# Binder side chains at a helical face of an anti-sigma factor antagonist

The site on this anti-sigma factor antagonist from Eubacteriales posed a problem of mixed chemistry. Its helices presented aliphatic and aromatic side chains among polar and charged ones, so a binder had to cover nonpolar surface while accommodating groups that favor water. The binder was an 83-residue miniprotein that met the site with a strand, a loop and a helix.

Target sequence: MEIVQKHEGNALCIALSGELGHHEALTAMRVIGESIGEGVPRSVVLDLSDVGFMDSSGIAVVLRTFQACQAAGGHFCVRGARKQARRVLDAAGLDKLISFI

Starting binder sequence: PTRSPDAVLVLREEVEVAGHTYRIEVWVDERNNVTLQAFLADDGRRELVTSALLPRIPPSRERLRLLALALALVAELSRERQQ

Here is the predicted structure of the unmutated complex.
């Protein structure tokens, strides 16, 4: 799994690629928390367009990002979640909480 | 995050992550605000490690269990950073 961070205007884009399992989720959450805590971005985009598979650990990544953005007072959305990933996140009810684009 | 006074405990899960046992309590109020609390439960302990407030999540057993599993992983990250 690879994690790429880049700025898109005022938004911090965090792009994940590959498979998002247990170990990958821990790594991703660590990086995400540090990036949001240090930069305090106004907007965060979690880009899942290259995530081909995730298990329930992916829910933790999205939840952690949501918490970090709430603490920083920023906006948060998920971009490009594929059908498999979207099913996992919707099962947890995150479609009620997170904007998907 | 502080749960509403009218919130009711609806689910308790124990989850093992990295050799540690976490007890996740899930509370839901009348407005479907879901509060999850993760306690480190090793050796009979009950130490709050992290929590989450998720507004307006329609409760179902499977949904709340998925969220509990997710919070256990978040709790392990929080525990690691305290060391």
């Amino acid at each position: 799994m690879e994690i790429v961070q880049k700025h898109e205007g005022n938004a911090l884009c965090i792009a994940l690629s590959g498979e998002l399992g247990h170990h990958e989720a821990l790594t991703a959450m660590r990086v995400i928390g540090e990036s949001i805590g240090e930069g305090v971005p106004r907007s965060v985009v979690l880009d899942l367009s290259d995530v081909g598979f995730m298990d329930s650990s992916g829910i933790a990544v999205v939840l952690r990002t949501f918490q970090a953005c709430q603490a920083a007072g920023g906006h948060f959305c998920v971009r490009g979640a594929r059908k498999q990933a979207r099913r996992v996140l919707d099962a947890a009810g995150l479609d009620k909480l997170i904007s998907f684009i | 995050p502080t749960r509403s006074p009218d919130a009711v405990l609806v689910l308790r899960e124990e989850v093992e992550v990295a050799g540690h046992t976490y007890r996740i309590e899930v509370w839901v109020d009348e407005r479907n605000n879901v509060t999850l609390q993760a306690f480190l439960a090793d050796d009979g302990r009950r130490e709050l490690v992290t929590s989450a407030l998720l507004p307006r999540i329609p409760p179902s057993r499977e949904r709340l269990r998925l969220l509990a599993l997710a919070l256990a992983l978040v709790a392990e990250l929080s525990r690691e950073r305290q060391q």

All structures and effects described here were predicted by a structural model and, though plausible, remain unverified. Each round compared a variant with the parent sequence, the best design up to that point, and its replacements were carried forward only if it ranked higher.

## The helix and its neighboring strand and loop

Round 1 combined R63->L and L73->A in the binder helix. R63 had hydrogen-bonded to the backbone of target A91 and lain against A92 and G93, while L73 had touched target H22, L26, M29, S57 and A60. Upon these replacements, the complex was predicted to form far less readily. No reliable bound structure emerged, and the two effects could not be separated.

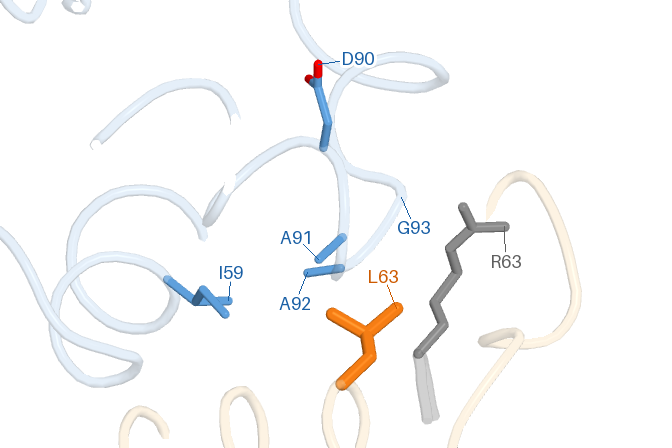
R63->L is overlaid on the parent's pose near target D90, A91 and A92, with the old side chain gray, the new one orange and target residues blue. Dashes in these pictures mark polar contacts in a single prediction; the description keeps to bonds found in a majority of the models.

Round 2 paired L73->N with L53->Q, at a strand position that had grazed target F66 and Q70. This variant was expected to bind about as tightly as the parent sequence. N73 hydrogen-bonded to target H22 and touched S57, while Q53 still grazed target Q70. Binder I57, R63 and L69 gained contacts with target G93, D90 and S56, respectively. These interactions may have offset the lost leucine packing.

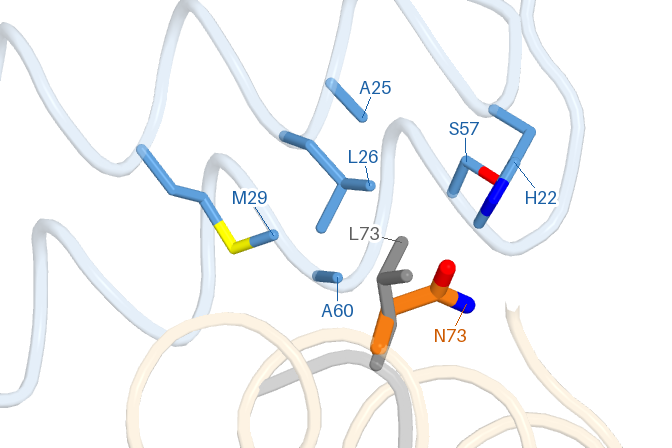
L73->N is shown with target H22, L26, M29 and S57.

Round 3 made L67->V, where the leucine had rested on target A92. Predicted recognition of the target was far poorer, with no dependable binding geometry. Valine is shorter and less suited to helices, which suggested that leucine's particular shape mattered.

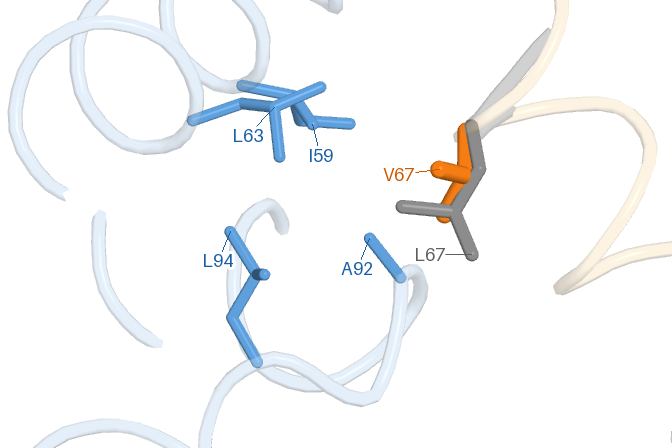
L67->V is shown with target I59, L63 and A92.

Round 4 joined T50->N in the strand to P58->D in the loop. T50 had brushed target Q67, and P58 had lain against target K96. The modelled complex formed far less readily and could not be positioned with confidence. Losing proline may have loosened the loop, although neither replacement was tested alone.

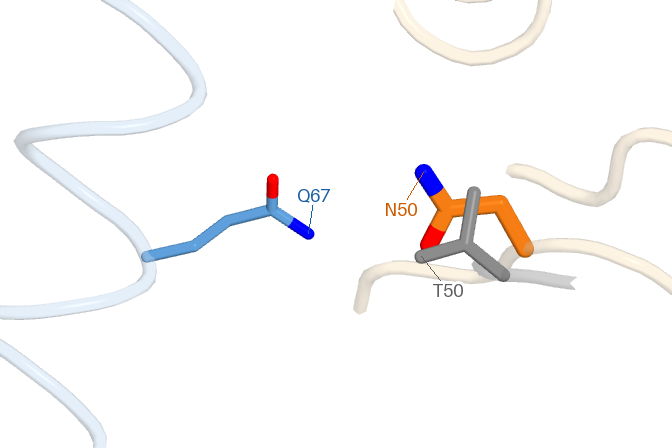
T50->N is shown beside target Q67.

Round 5 introduced L66->N at a helix position touching target I59, A91 and A92. Computed binding was about as tight as that of the parent sequence. Asparagine still reached target I59 and A92, so a fully nonpolar side chain appeared unnecessary. Binder R63 also lost its hydrogen bond to target A91, without evident net cost.

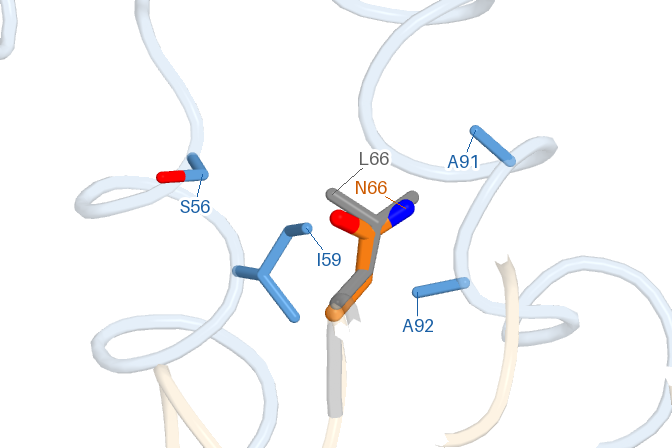
L66->N is shown among target S56, I59, A91 and A92.

In round 6, V74->Y changed a residue seated against target A60 and R64. Recognition was predicted to be much poorer, and no trustworthy complex resulted. The aromatic ring was probably too large for the space between the helices.

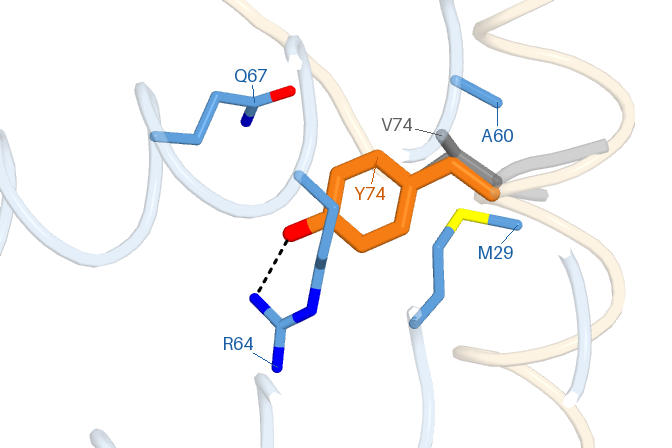
V74->Y is shown with target M29, A60, R64 and Q67.

Round 7 combined A70->L, where alanine had faced target I59 and A60, with L73->I in the patch around target L26. The complex was predicted to form far less readily, and its geometry was uncertain. Crowding at position 70 was plausible, but a contribution from the isoleucine could not be excluded.

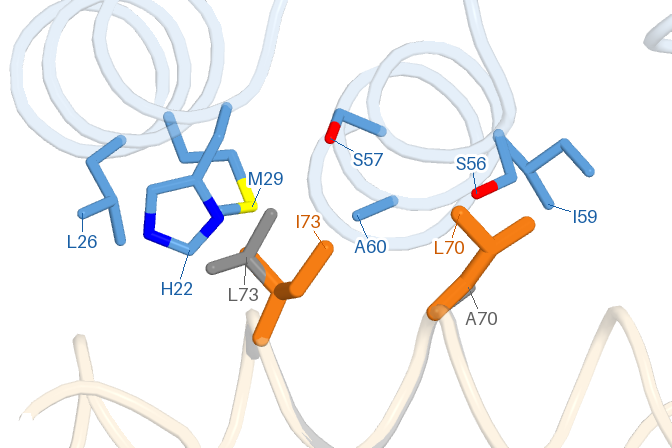
A70->L and L73->I are overlaid on the parent's pose near target L26, S57, I59 and A60.

Round 8 coupled V15->Y, at a position without steady target contact, to R63->G opposite target A91 to G93. This variant was expected to bind far less tightly than the parent sequence, and it could not be placed reliably. Loss of the arginine was the likelier cause, though tyrosine might also have disturbed the binder's fold.

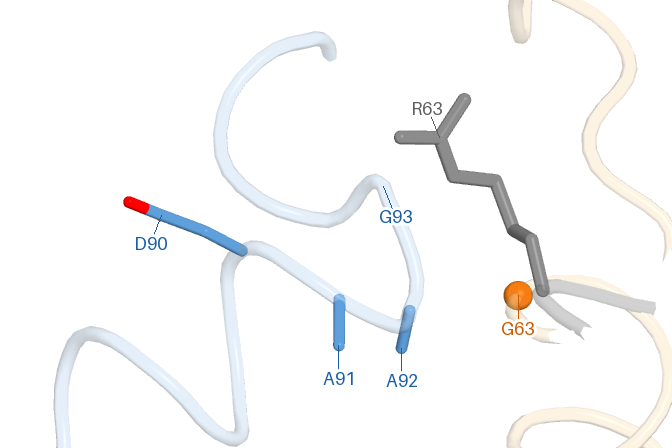
R63->G is overlaid on the parent's pose beside target D90 to G93.

Round 9 made L67->R at the leucine touching target A92. Modelled recognition was far poorer, with no credible bound arrangement. Arginine brought length and charge into nonpolar surroundings; together with the valine result, this implied a need for both hydrophobicity and fit.

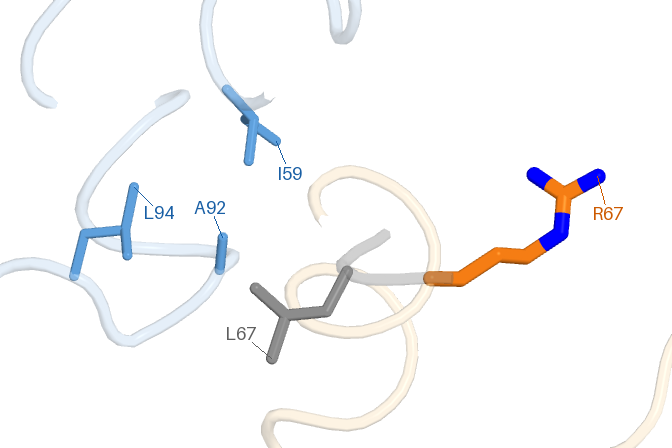
L67->R is overlaid on the parent's pose near target I59, A92 and L94.

Round 10 tested R63->V alone, at the contact with target A91, A92 and G93. Upon this replacement, the complex was computed to form far less readily. No reliable structure remained, and here the loss belonged to position 63 alone. Arginine's reach and its ability to donate hydrogen bonds probably both suited the end of this target helix, where backbone carbonyls are available.

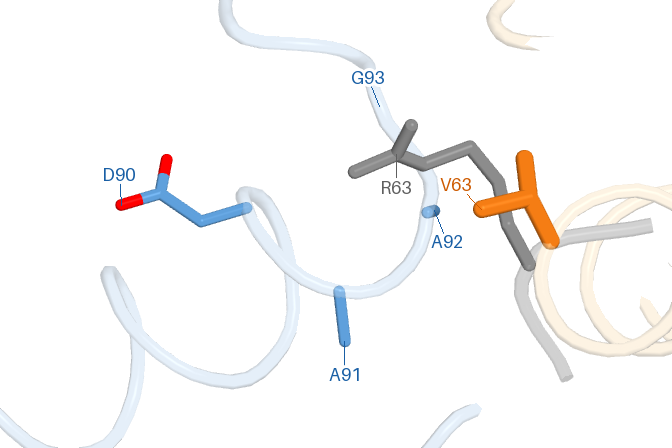
R63->V is shown with target D90, A91, A92 and G93.

## The strand beside target L63 and L97

Round 11 introduced A52->M, where alanine had only just reached target L63 and Q67. This variant was predicted to bind far more tightly, and it became the parent sequence. Methionine packed against both target residues, its long, flexible side chain presumably filling space that alanine had left empty. Binder R81 also came close to the like-charged target R64.

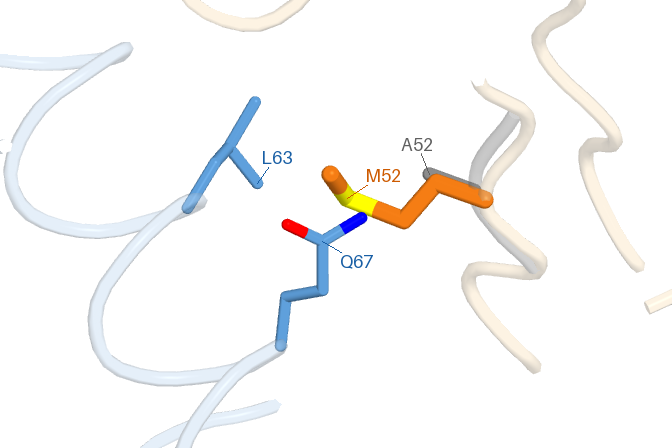
A52->M is shown with target L63 and Q67.

Round 12 made P55->L, where proline had rested against target L97. Predicted recognition was poorer. Although larger, leucine made only glancing contact with that residue, suggesting that proline's rigid ring had held the strand's end in place.

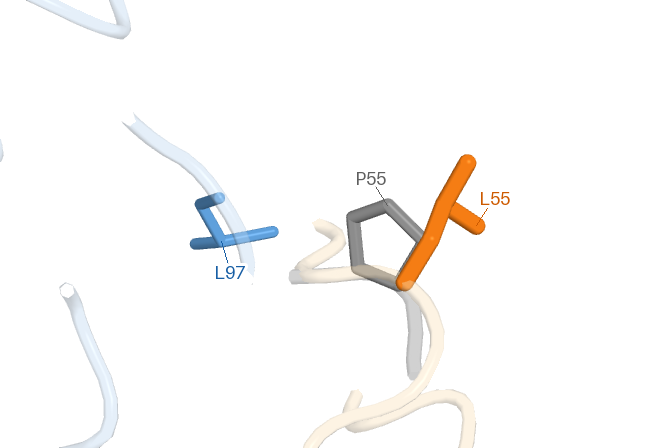
P55->L is shown beside target L97.

In round 13, L54->M altered a residue lying against target L63 and F66. The modelled complex formed far less readily. Methionine touched target L63 and L97 but no longer F66, and binder I57 gained contact with target K96. Leucine's branched tip may have fitted the aromatic ring better, though the contacts did not fully explain so large a loss.

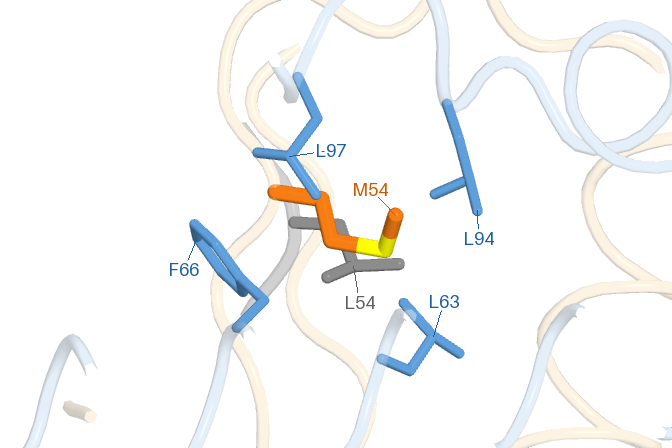
L54->M is shown among target L63, F66, L94 and L97.

## The loop and the distal helix

Round 14 combined I57->E and L73->S. I57 had skimmed target A92, G93 and L97, while L73 had covered target L26, M29, S57 and A60. Expected binding was far weaker than that of the parent sequence, with no well-defined complex. A carboxylate beside nonpolar surface, lost packing at position 73, or both could have been responsible.

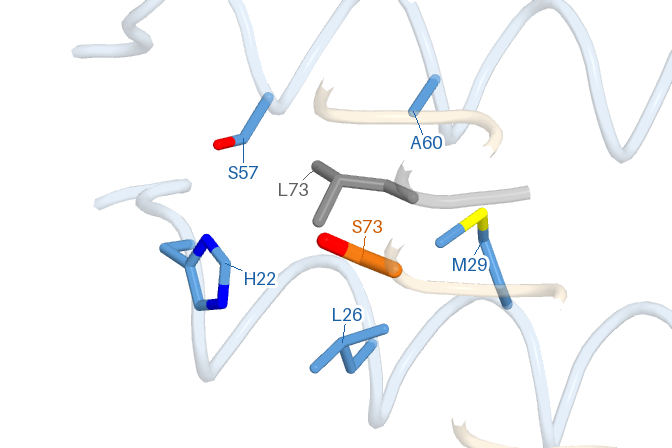
L73->S is overlaid on the parent's pose near target L26, M29, S57 and A60.

Round 15 tested L73->V alone against the same target patch. Recognition was predicted to remain intact, and the parent sequence was retained. Valine touched only target A60, and binder T50 lost a hydrogen bond to target Q67. New contacts of binder E76 with target L26 and binder I57 with target K96 may have compensated.

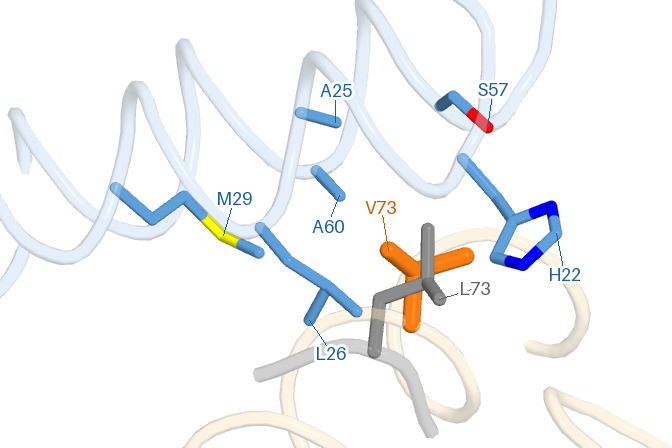
L73->V is shown with target H22, L26, M29 and A60.

Round 16 paired L71->F, at a position lacking steady target contact, with R81->E, where arginine had lain near target R64. The complex was predicted to form more readily, and both replacements entered the parent sequence. Neither new residue touched the target consistently. Binder I57 and L67 gained packing against target K96 and L63, respectively, while binder T50 lost its bond to target Q67 and binder L66 left target I59. Relief of charge repulsion was a reasonable explanation, but phenylalanine may have contributed indirectly.

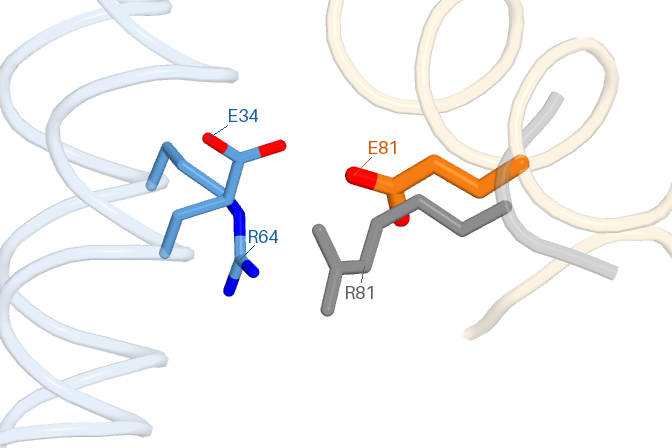
R81->E is shown with target E34 and R64.

## Contacts around target D90 to L97

Round 17 made L54->V, where leucine had spanned target L63, F66 and L97. This variant was computed to bind less tightly than the parent sequence. Valine kept only target L97; binder I57 also withdrew from target K96 and L97, and binder R63 lost its hydrogen bond to target D90. As with methionine, target F66 went uncovered, again pointing to leucine's shape.

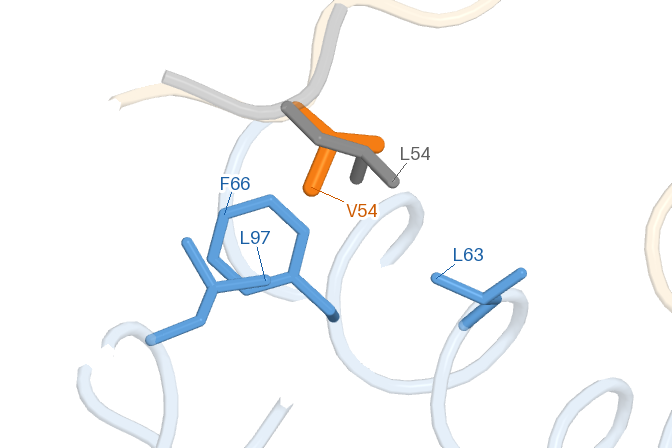
L54->V is shown with target L63, F66 and L97.

Round 18 combined I57->Y and R63->Y. I57 had touched target K96 and L97, while R63 had bonded to the backbone of target D90 and A91 and lain along A92 and G93. Predicted recognition was far poorer, and no dependable structure emerged. This agreed with the other replacements of R63, although the bulk of Y57 could also have mattered.

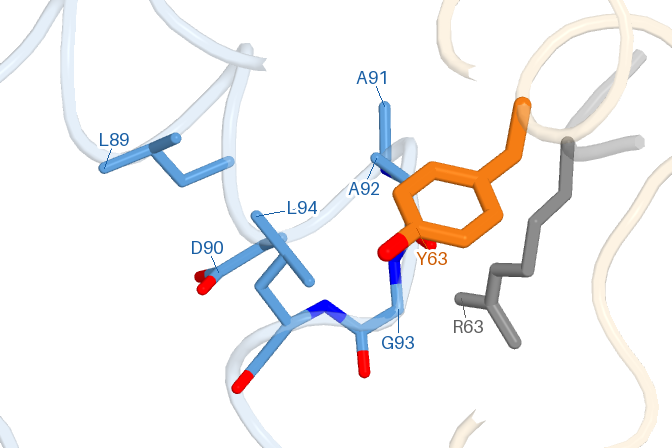
R63->Y is overlaid on the parent's pose beside target L89 to L94.

## The interface as a whole

The best design carried A52->M, L71->F and R81->E, and its predicted binding was far better than that of the starting sequence.

Final binder sequence: PTRSPDAVLVLREEVEVAGHTYRIEVWVDERNNVTLQAFLADDGRRELVTSMLLPRIPPSRERLRLLALAFALVAELSREEQQ

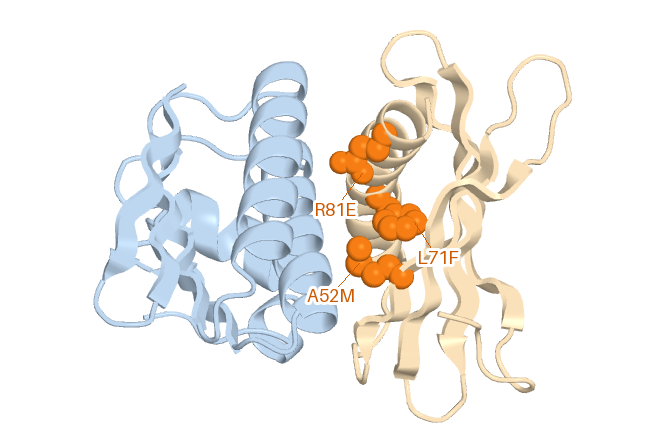
The final complex is shown with the target pale blue, the binder pale orange and the side chains that differ from the start as orange spheres.

On the binder strand, the predictions favored a nonpolar ridge against target L63, F66 and L97: a long methionine at 52, leucine at 54 and proline at 55. On the binder helix, they favored arginine at 63, reaching the target backbone at D90 and A91, leucine at 67, and a compact residue at 74 and possibly 70. An acidic helix end also appeared suitable, since binder E80 formed a salt bridge with target R30 and E81 removed a like charge near target R64, though neither was tested alone.

Binder positions 66 and 73 were more permissive, accepting asparagine and valine, respectively, without predicted gain or loss. The predictions disfavored removing binder R63, shortening or charging L67, reshaping L54 or P55, and placing a bulky ring at position 74.